The target was an acyl carrier protein from Cytobacillus, a member of a family that carries growing acyl chains between enzymes. The site was largely helical, with a hydrophobic patch of leucines and valine, a tyrosine, and several acidic residues. All complexes described here were modelled, and the binding outcomes were predicted from them rather than measured.

Target sequence: MDKKCISKKIDAVIKKELNLNDDFVLNHENNFVETLGLDSLMLVNLLVAFENDPLLQLNIAGLTYEDLENINTLTDYVLNQSKRS

Starting antibody Fv: VH: DVQLQESGPSLVKPSQTLSLTCSVTGDSITSGRWSWIRKFPGNRLEYMGYVNSGGGTYYNPSLKSRISITRDTSKNQYYLDLNSVTTEDTATYYCANLKKGYWGQGTLVTVSA VL: DIVLTQSPATLSVTPGNSVSLSCRASQSVVNFLHWYQQKSHESPRLLIKAASTLVSGIPSRFSGSGSGTDFTLSINSVETEDFGMYFCQQQFLPPFTFGGGTKLEIK

Predicted starting complex, target first:
């Protein structure tokens, strides 16, 4: 798994779900929930989109807020989620 | 074994800054997320904020103008500063790593003239 | 902020009986709901993480259920060591709010 490929996919899914322009710049170290002002429904929709994405296949059962803090932490979770059983 | 210990004054006057230290042994504060939580009289718990592994912070918006969380990685300590306190800030203050389930013993801070 | 409402505020029980404690969230927290026990003069102790996962070292008489907005902590055959305060906390949307607590006391 390529870490850069995963982080780019997460970035793209966020932008698609929130109707952001592809050129919109997200700093991958910033808390995207706070930066984007997400409410509960928006975050649920993002998690579902990550779960349904063929590359990401996010495992929500093992996810914690530490993993959701920013794009980089979520990338690390996705890379290691099969090891967290 | 991981241990967290709060230290600081037990009495602070209104308008002053409340300053607390959390000393961590058995784990590095550069790994994971390290939080401050307080418990008011009457059993109400409030999440105050955290410092993460990279030194980034989160603050509860209700406290954002008054709160600062910092760390010293060489001492393996992190700190709470709460400015401009009032008697409503009287509480037991806990440091914690919520993911690992570690909490300090708590320290009662009374704000009184 | 997501408000967590715990009920009942106080639950009196005879040791050996079973109880259920309720936590309701004002918005969905999916399964990011955690249960703590806090006895007098002690720090909170994590019992259940992610709605239903029993923490290592916690007795199997504790269990959690629910998702979304409605959550339950169950204690089968309450023991005298179980009396104290019980809090729920959501870790889905910051700030990570706590419920008002349920006091479990001896009948």
């Amino acid at each position: 798994m390529d870490k850069k490929c995963i982080s780019k996919k997460i970035d793209a899914v966020i932008k698609k779900e929130l109707n952001l322009n592809d050129d919109f710049v997200l700093n991958h170290e910033n808390n995207f929930v706070e930066t984007l002002g997400l409410d509960s429904l928006m975050l649920v929709n993002l998690l579902v989109a990550f779960e349904n994405d063929p590359l990401l296949q996010l495992n929500i059962a093992g996810l914690t807020y530490e993993d959701l803090e920013n794009i980089n932490t979520l990338t690390d979770y996705v890379l290691n989620q099969s090891k967290r059983s | 074994d991981v241990q967290l210990q709060e230290s600081g004054p037990s009495l602070v006057k209104p308008s002053q800054t409340l300053s607390l230290t959390c000393s961590v042994t058995g784990d590095s504060i550069t790994s994971g997320r390290w939080s401050w939580i307080r418990k008011f009289p009457g059993n109400r718990l409030e999440y105050m904020g955290y410092v993460n592994s990279g030194g980034g912070t989160y603050y509860n918006p209700s406290l954002k103008s008054r709160i600062s969380i910092t760390r010293d990685t060489s001492k393996n300590q992190y700190y709470l500063d709460l400015n401009s306190v009032t008697t409503e800030d009287t509480a037991t203050y806990y440091c914690a790593n919520l993911k690992k389930g570690y909490w300090g013993q708590g320290t009662l801070v009374t704000v009184s003239a | 902020d997501i408000v967590l409402t715990q009920s009942p505020a106080t639950l009196s029980v005879t040791p050996g009986n079973s109880v259920s404690l309720s936590c309701r969230a004002s918005q969905s927290v999916v399964n990011f709901l955690h249960w703590y026990q806090q006895k007098s003069h002690e720090s909170p102790r994590l019992l259940i993480k992610a709605a239903s996962t029993l923490v290592s070292g916690i007795p199997s008489r504790f269990s959690g259920s629910g998702s979304g907005t409605d959550f339950t902590l169950s204690i089968n055959s309450v023991e005298t060591e179980d009396f104290g305060m019980y809090f729920c906390q959501q870790q889905f949307l910051p700030p990570f709010t706590f419920g008002g607590g349920t006091k479990l006391e001896i009948k």

Residues are numbered sequentially along each chain. Binder residues are marked heavy or light, and the baseline is the best design at each stage.

## Mutant 1

Heavy Asn52Asp was paired with light Phe32Tyr. The asparagine had hydrogen-bonded to target Glu69, and the phenylalanine had rested against target Leu63, Thr64 and Leu68. According to the model, binding decreased sharply. No reliable pose emerged, but an acid beside a glutamate and a hydroxyl among leucines were both plausible liabilities.

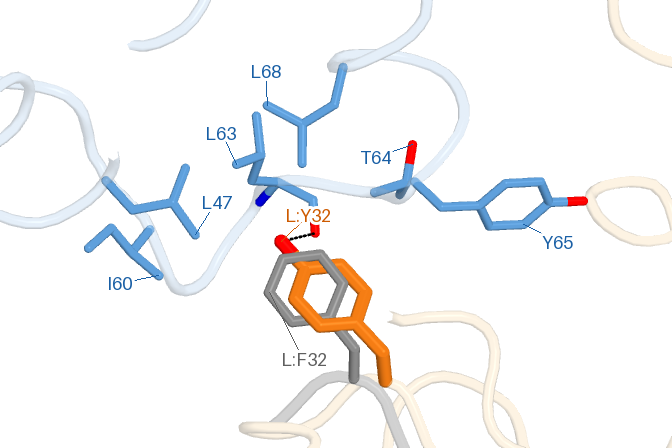
Light Phe32Tyr near target Leu63, Thr64 and Leu68, with the old side chain gray, the new one orange and target residues blue. These views use one predicted model apiece and draw its polar contacts as dashes; some don't hold up in repeat predictions, and the text doesn't count them.

## Mutant 2

Light Phe32Ile altered the same ring, while light Leu93Trp replaced a contact with target Asp39. The predicted outcome was a steep decline. The binder could not be placed with confidence; isoleucine may have covered the target leucines poorly, or tryptophan may have fitted badly.

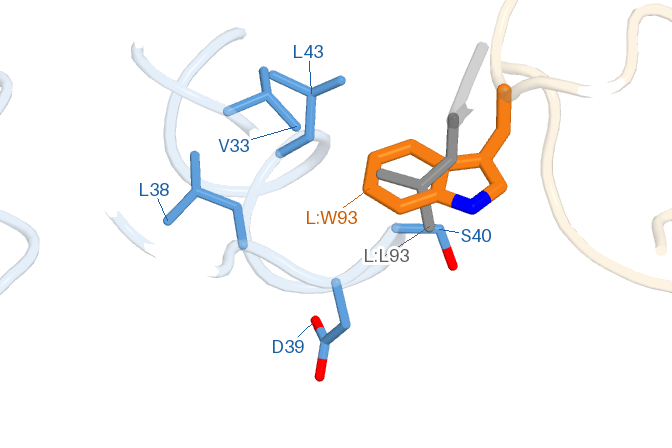
Light Leu93Trp beside target Leu38, Asp39 and Ser40.

## Mutant 3

Light Ser28Arg, at a residue with a backbone hydrogen bond to target Ser40, accompanied light Phe32Leu. The result was predicted to be a much worse binder. Its contacts were uncertain, but if the leucine was responsible, hydrophobicity alone could not replace a flat ring.

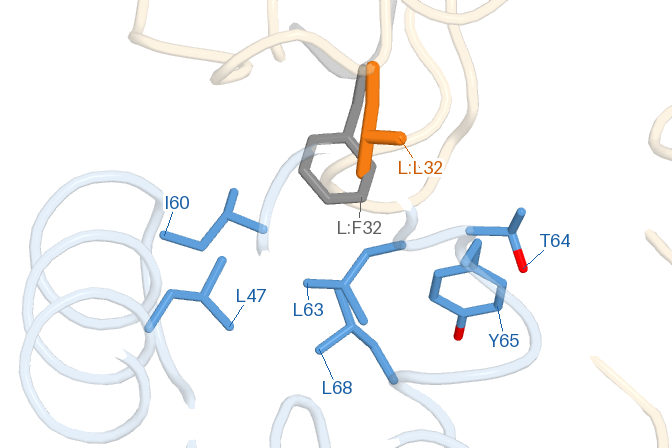
Light Phe32Leu near target Leu63 and Leu68.

## Mutant 4

Heavy Lys99Asn shortened a side chain lying along target Thr64 and Glu66, and light Phe96Val removed a ring touching target Tyr65. For this binder, the pair was predicted to hinder binding. No dependable pose resulted, though both shorter residues may have lost packing.

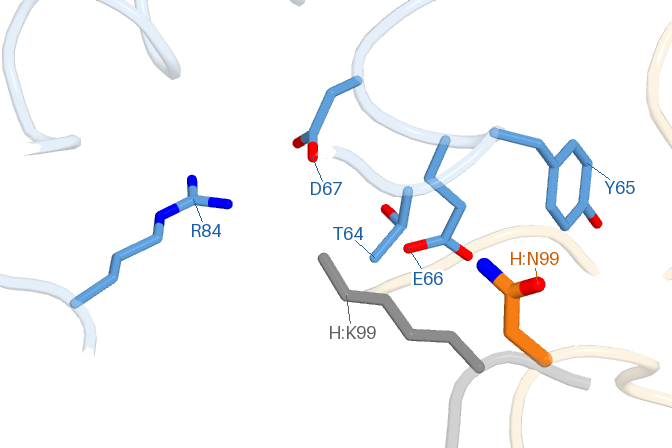
Heavy Lys99Asn near target Thr64, Glu66 and Arg84.

## Mutant 5

Light Ser28Asn, beside target Ser40, was combined with light Phe92Ser, where the ring had covered target Ser40, Leu43, Val44 and Leu47. With these mutations, the modelled binder held the target less firmly. The geometry was unresolved, but a small polar serine seemed ill suited to that hydrophobic helix face.

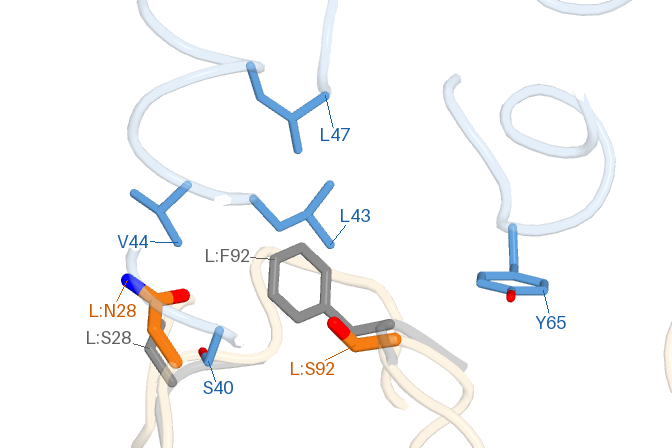
Light Phe92Ser and Ser28Asn near target Ser40, Leu43, Val44 and Leu47.

## Mutant 6

Light Gln91Met changed a residue that only grazed target Tyr65, and light Phe92Asn replaced the ring on the helix face. The model indicated a large decrease in binding. Without a trustworthy pose, lost nonpolar packing was the likelier explanation, although the methionine could have contributed.

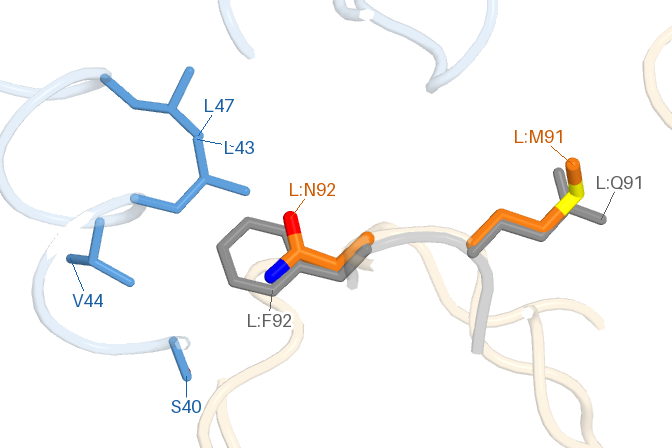
Light Phe92Asn and Gln91Met, overlaid on the baseline pose near target Leu43, Val44 and Leu47.

## Mutant 7

Heavy Asn52Arg and light Phe32Thr replaced partners of target Glu69 and Leu68, respectively. The computed outcome was a severe decline. No new contacts could be assigned. Arginine might have attracted the glutamate, but its bulk or the missing ring presumably outweighed any benefit.

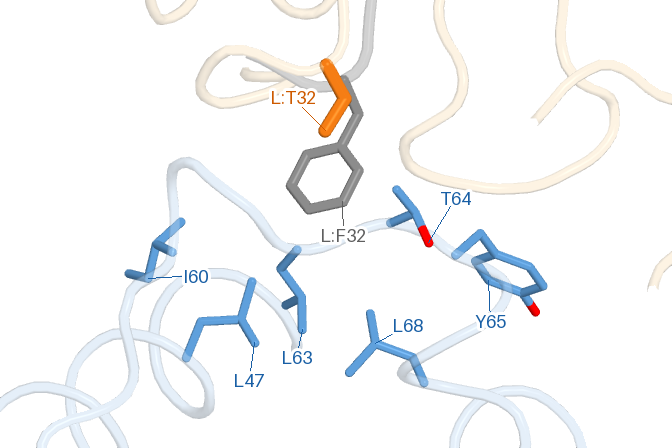
Light Phe32Thr near target Leu63, Thr64 and Leu68.

## Mutant 8

Heavy Tyr58Asp replaced a ring lying against target Glu34, while light Phe96Tyr added a hydroxyl to one touching target Tyr65. By prediction, this was a worse binder. The pose was uncertain, leaving charge repulsion and a poorly accommodated hydroxyl as possible causes.

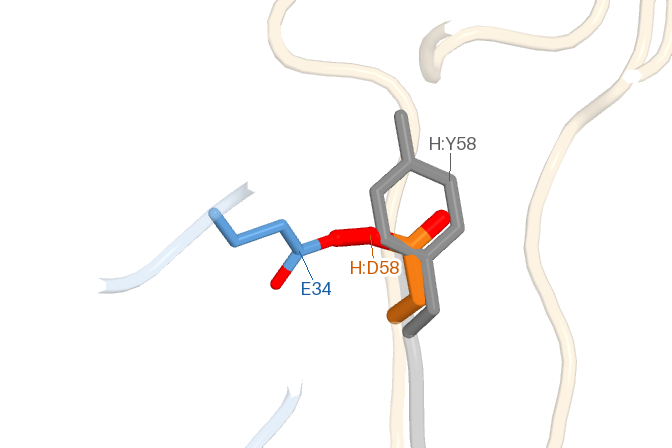
Heavy Tyr58Asp beside target Glu34.

## Mutant 9

Heavy Tyr50Arg replaced a hydrogen-bond partner of target Glu69, and light Phe32Glu replaced the ring on target Leu63 and Leu68. The pair was predicted to hinder binding greatly. No clear arrangement emerged, but burying a carboxylate among leucines would probably be costly.

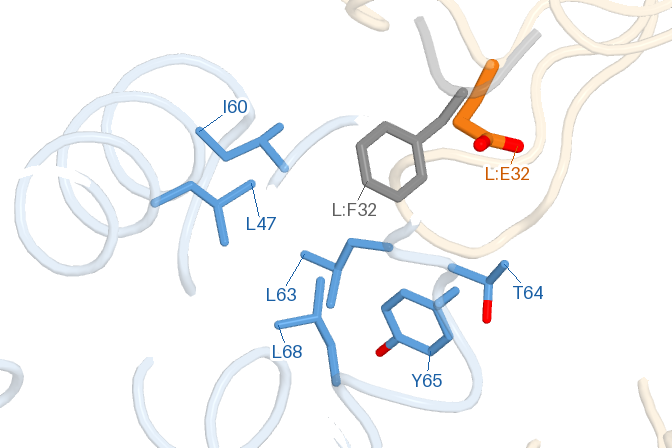
Light Phe32Glu near target Leu47, Leu63 and Leu68.

## Mutant 10

Heavy Gly32Arg, at a position scarcely reaching target Glu66, accompanied light Leu93Met, at the contact with target Asp39. With both, the modelled binder held the target about as firmly, and the starting design remained the baseline.

The arginine still only brushed target Glu66. Methionine reached target Val33 and Ser40 as well as Asp39, and light Gln27 gained a hydrogen bond to target Ser40. However, heavy Tyr50 and Tyr58 lost contact with target Glu69 and Glu34, respectively, so gains and losses may have cancelled.

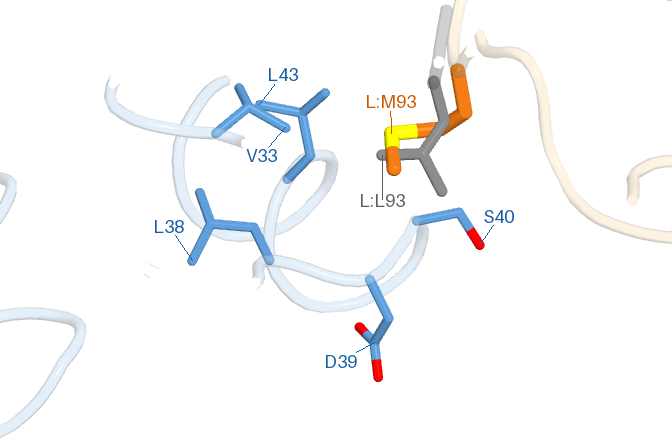
Light Leu93Met near target Val33, Asp39 and Ser40.

## Mutant 11

Light Phe92Ala removed the ring on target Leu43, Val44 and Leu47, while light Leu93Lys changed the neighbour of target Asp39. According to the model, binding fell sharply. No salt bridge could be established from the uncertain pose, and any attraction probably failed to offset lost hydrophobic packing.

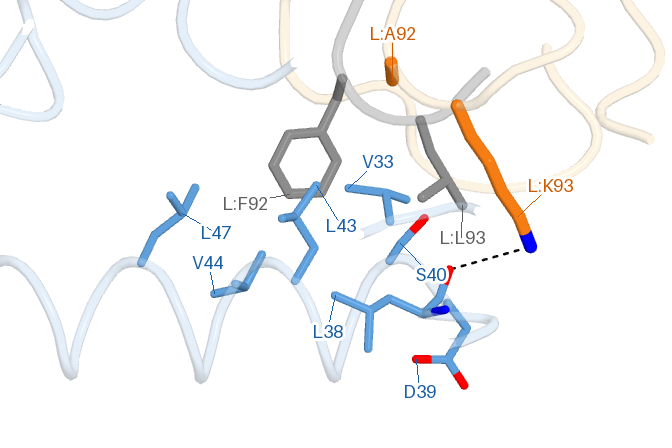
Light Phe92Ala and Leu93Lys near target Asp39, Leu43, Val44 and Leu47.

## Mutant 12

Light Ser28Asn was paired with light Pro94Leu. The serine had made a backbone hydrogen bond with target Ser40, and the proline had touched target Tyr65. The predicted outcome was a large improvement, and both mutations entered the baseline.

Asparagine kept the hydrogen bond and added packing against target Val44. The new leucine met target Glu34, and light Leu93 reached target Ser40, although heavy Tyr50 and Tyr58 lost their contacts. Broader light-chain packing may explain the gain, but neither mutation was tested alone. The result also pointed to light Phe92Ser as the liability in mutant 5.

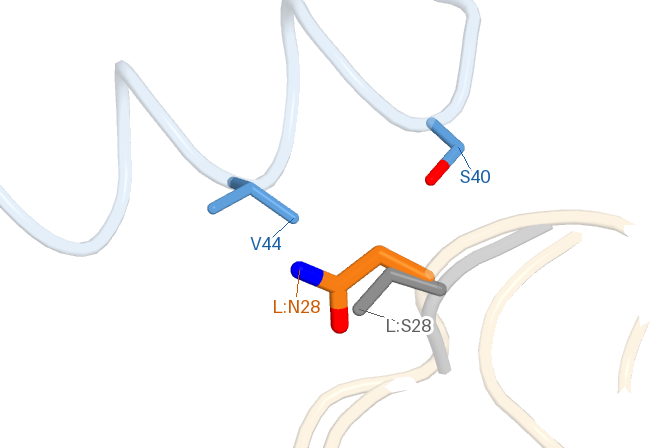
Light Ser28Asn beside target Ser40 and Val44.

## Mutant 13

Heavy Arg33Leu accompanied light Leu93Tyr. The arginine had touched target Tyr65 and Glu66 and formed a salt bridge with Glu69; the light-chain leucine had lain against target Asp39 and Ser40. This was predicted to be a better binder and became the baseline.

Heavy Leu33 preserved the packing and a backbone hydrogen bond to target Glu66. Light Tyr93 spread across target Val33, Leu38, Asp39 and Ser40, hydrogen-bonding to the backbone of Leu38. Heavy Tyr50 gained hydrogen bonds to target Tyr65 and Glu69. These gains apparently outweighed the loss of the salt bridge, of contacts from light Gln27 and Asn28 to target Ser40, and of light Gln91 packing against target Tyr65.

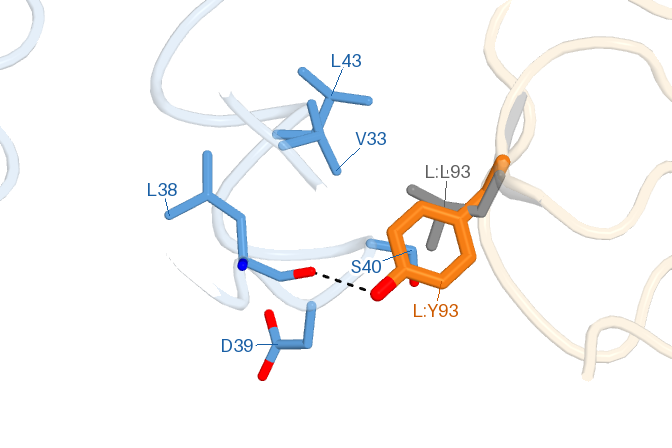
Light Leu93Tyr near target Val33, Leu38, Asp39 and Ser40.

## Mutant 14

Heavy Tyr50Gly removed the side chain bonded to target Tyr65 and Glu69, and light Phe92Tyr modified the ring on the hydrophobic helix face. For this binder, the pair was predicted to hinder binding severely. The pose was unreliable; lost hydrogen bonds, a buried hydroxyl or both could have been responsible.

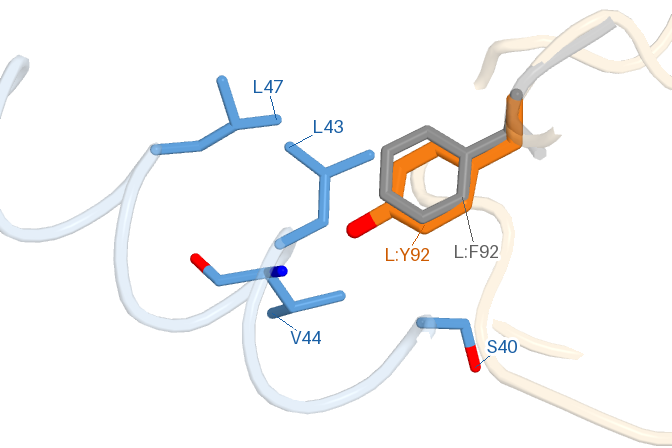
Light Phe92Tyr, overlaid on the baseline pose near target Leu43, Val44 and Leu47.

## Mutant 15

Light Phe92Trp and Phe96Trp enlarged the rings contacting that helix face and target Tyr65, respectively. With these mutations, the modelled binder held the target far less firmly. Contacts could not be resolved, but the indoles may have crowded spaces suited to phenyl rings.

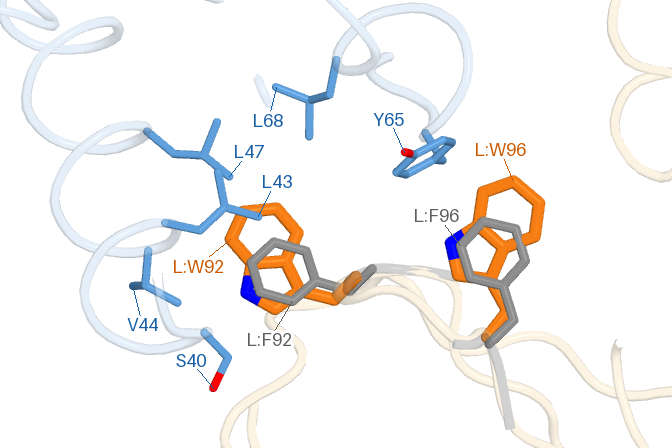
Light Phe92Trp and Phe96Trp, overlaid on the baseline pose near target Leu43, Leu47 and Tyr65.

## Mutant 16

Heavy Tyr50Glu changed the partner of target Tyr65 and Glu69, and light Phe32Ile changed that of target Leu63 and Leu68. The model showed a large decrease in binding and offered no convincing pose. Repulsion between glutamates may have compounded the loss of aromatic packing.

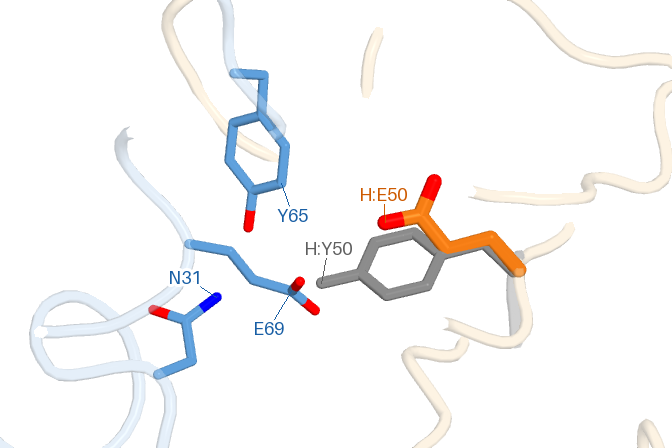
Heavy Tyr50Glu, overlaid on the baseline pose near target Tyr65 and Glu69.

## Mutant 17

Heavy Asn52Gln lengthened the amide bonded to target Glu69, while light Phe96Leu replaced the ring against target Tyr65. The predicted outcome was a steep decline. Although the structure was uncertain, this suggested that amide reach, ring shape or both mattered.

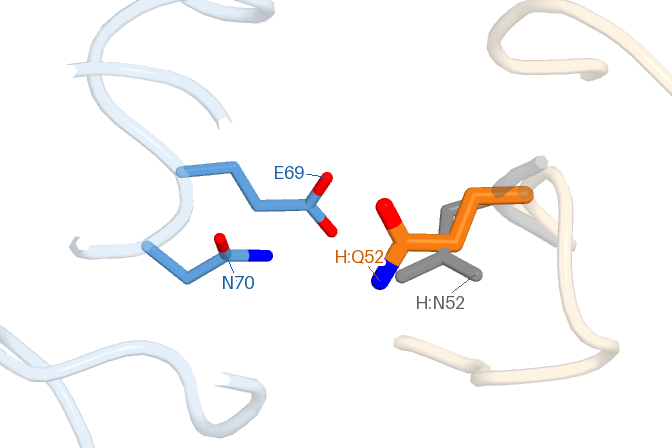
Heavy Asn52Gln, overlaid on the baseline pose near target Glu69 and Asn70.

## Mutant 18

Heavy Gly32His and Gly101Ala replaced two glycines, the first grazing target Glu66 and the second lacking any steady target contact. The prediction was a better binder, and both mutations were kept.

Histidine packed against target Glu66 and hydrogen-bonded to it, a plausible source of the gain. Alanine made no steady contact either, although an effect on loop conformation could not be excluded.

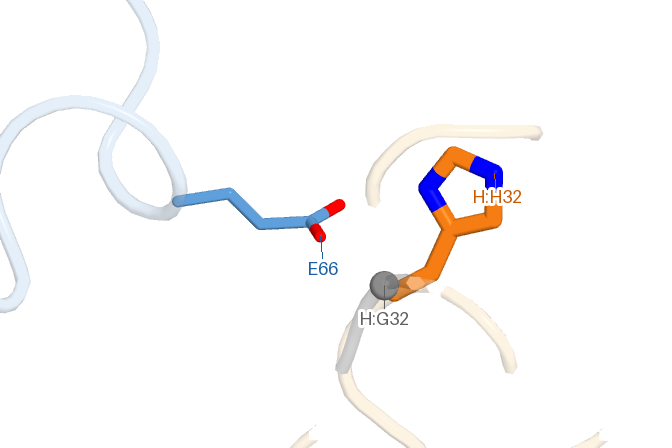
Heavy Gly32His beside target Glu66.

## The resulting design

Mutant 18 was the best design overall, with predicted binding far better than at the start. It carried heavy Gly32His, Arg33Leu and Gly101Ala, and light Ser28Asn, Leu93Tyr and Pro94Leu.

Final sequence: VH: DVQLQESGPSLVKPSQTLSLTCSVTGDSITSHLWSWIRKFPGNRLEYMGYVNSGGGTYYNPSLKSRISITRDTSKNQYYLDLNSVTTEDTATYYCANLKKAYWGQGTLVTVSA VL: DIVLTQSPATLSVTPGNSVSLSCRASQNVVNFLHWYQQKSHESPRLLIKAASTLVSGIPSRFSGSGSGTDFTLSINSVETEDFGMYFCQQQFYLPFTFGGGTKLEIK

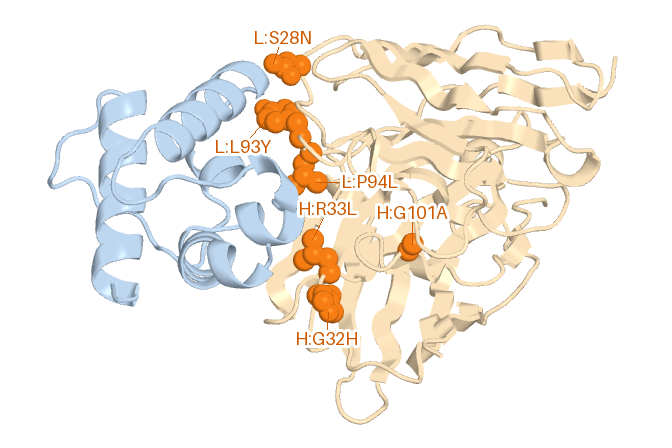
The final complex, with the target pale blue, the binder pale orange and side chains differing from the start as orange spheres.

The predictions favored three light-chain phenylalanines: Phe32 on target Leu63, Thr64 and Leu68; Phe92 on target Leu43, Val44 and Leu47; and Phe96 on target Tyr65. Every mutant replacing one fared worse, though each carried a second mutation. Around this core they favored larger side chains that extended the packing: light Asn28 on target Val44, light Tyr93 along the target loop at Leu38, and light Leu94, which finally lay against target Tyr65.

At target Glu66 and Glu69, the predictions favored well-placed hydrogen-bond donors, namely heavy His32, Tyr50 and Asn52, supported by packing from heavy Leu33 and Lys99. The salt bridge to target Glu69 appeared dispensable, and no mutant adding arginine or lysine improved predicted binding. The models argued against placing acids beside the target's glutamates, and against shrinking, enlarging or adding polarity to the three phenyl rings.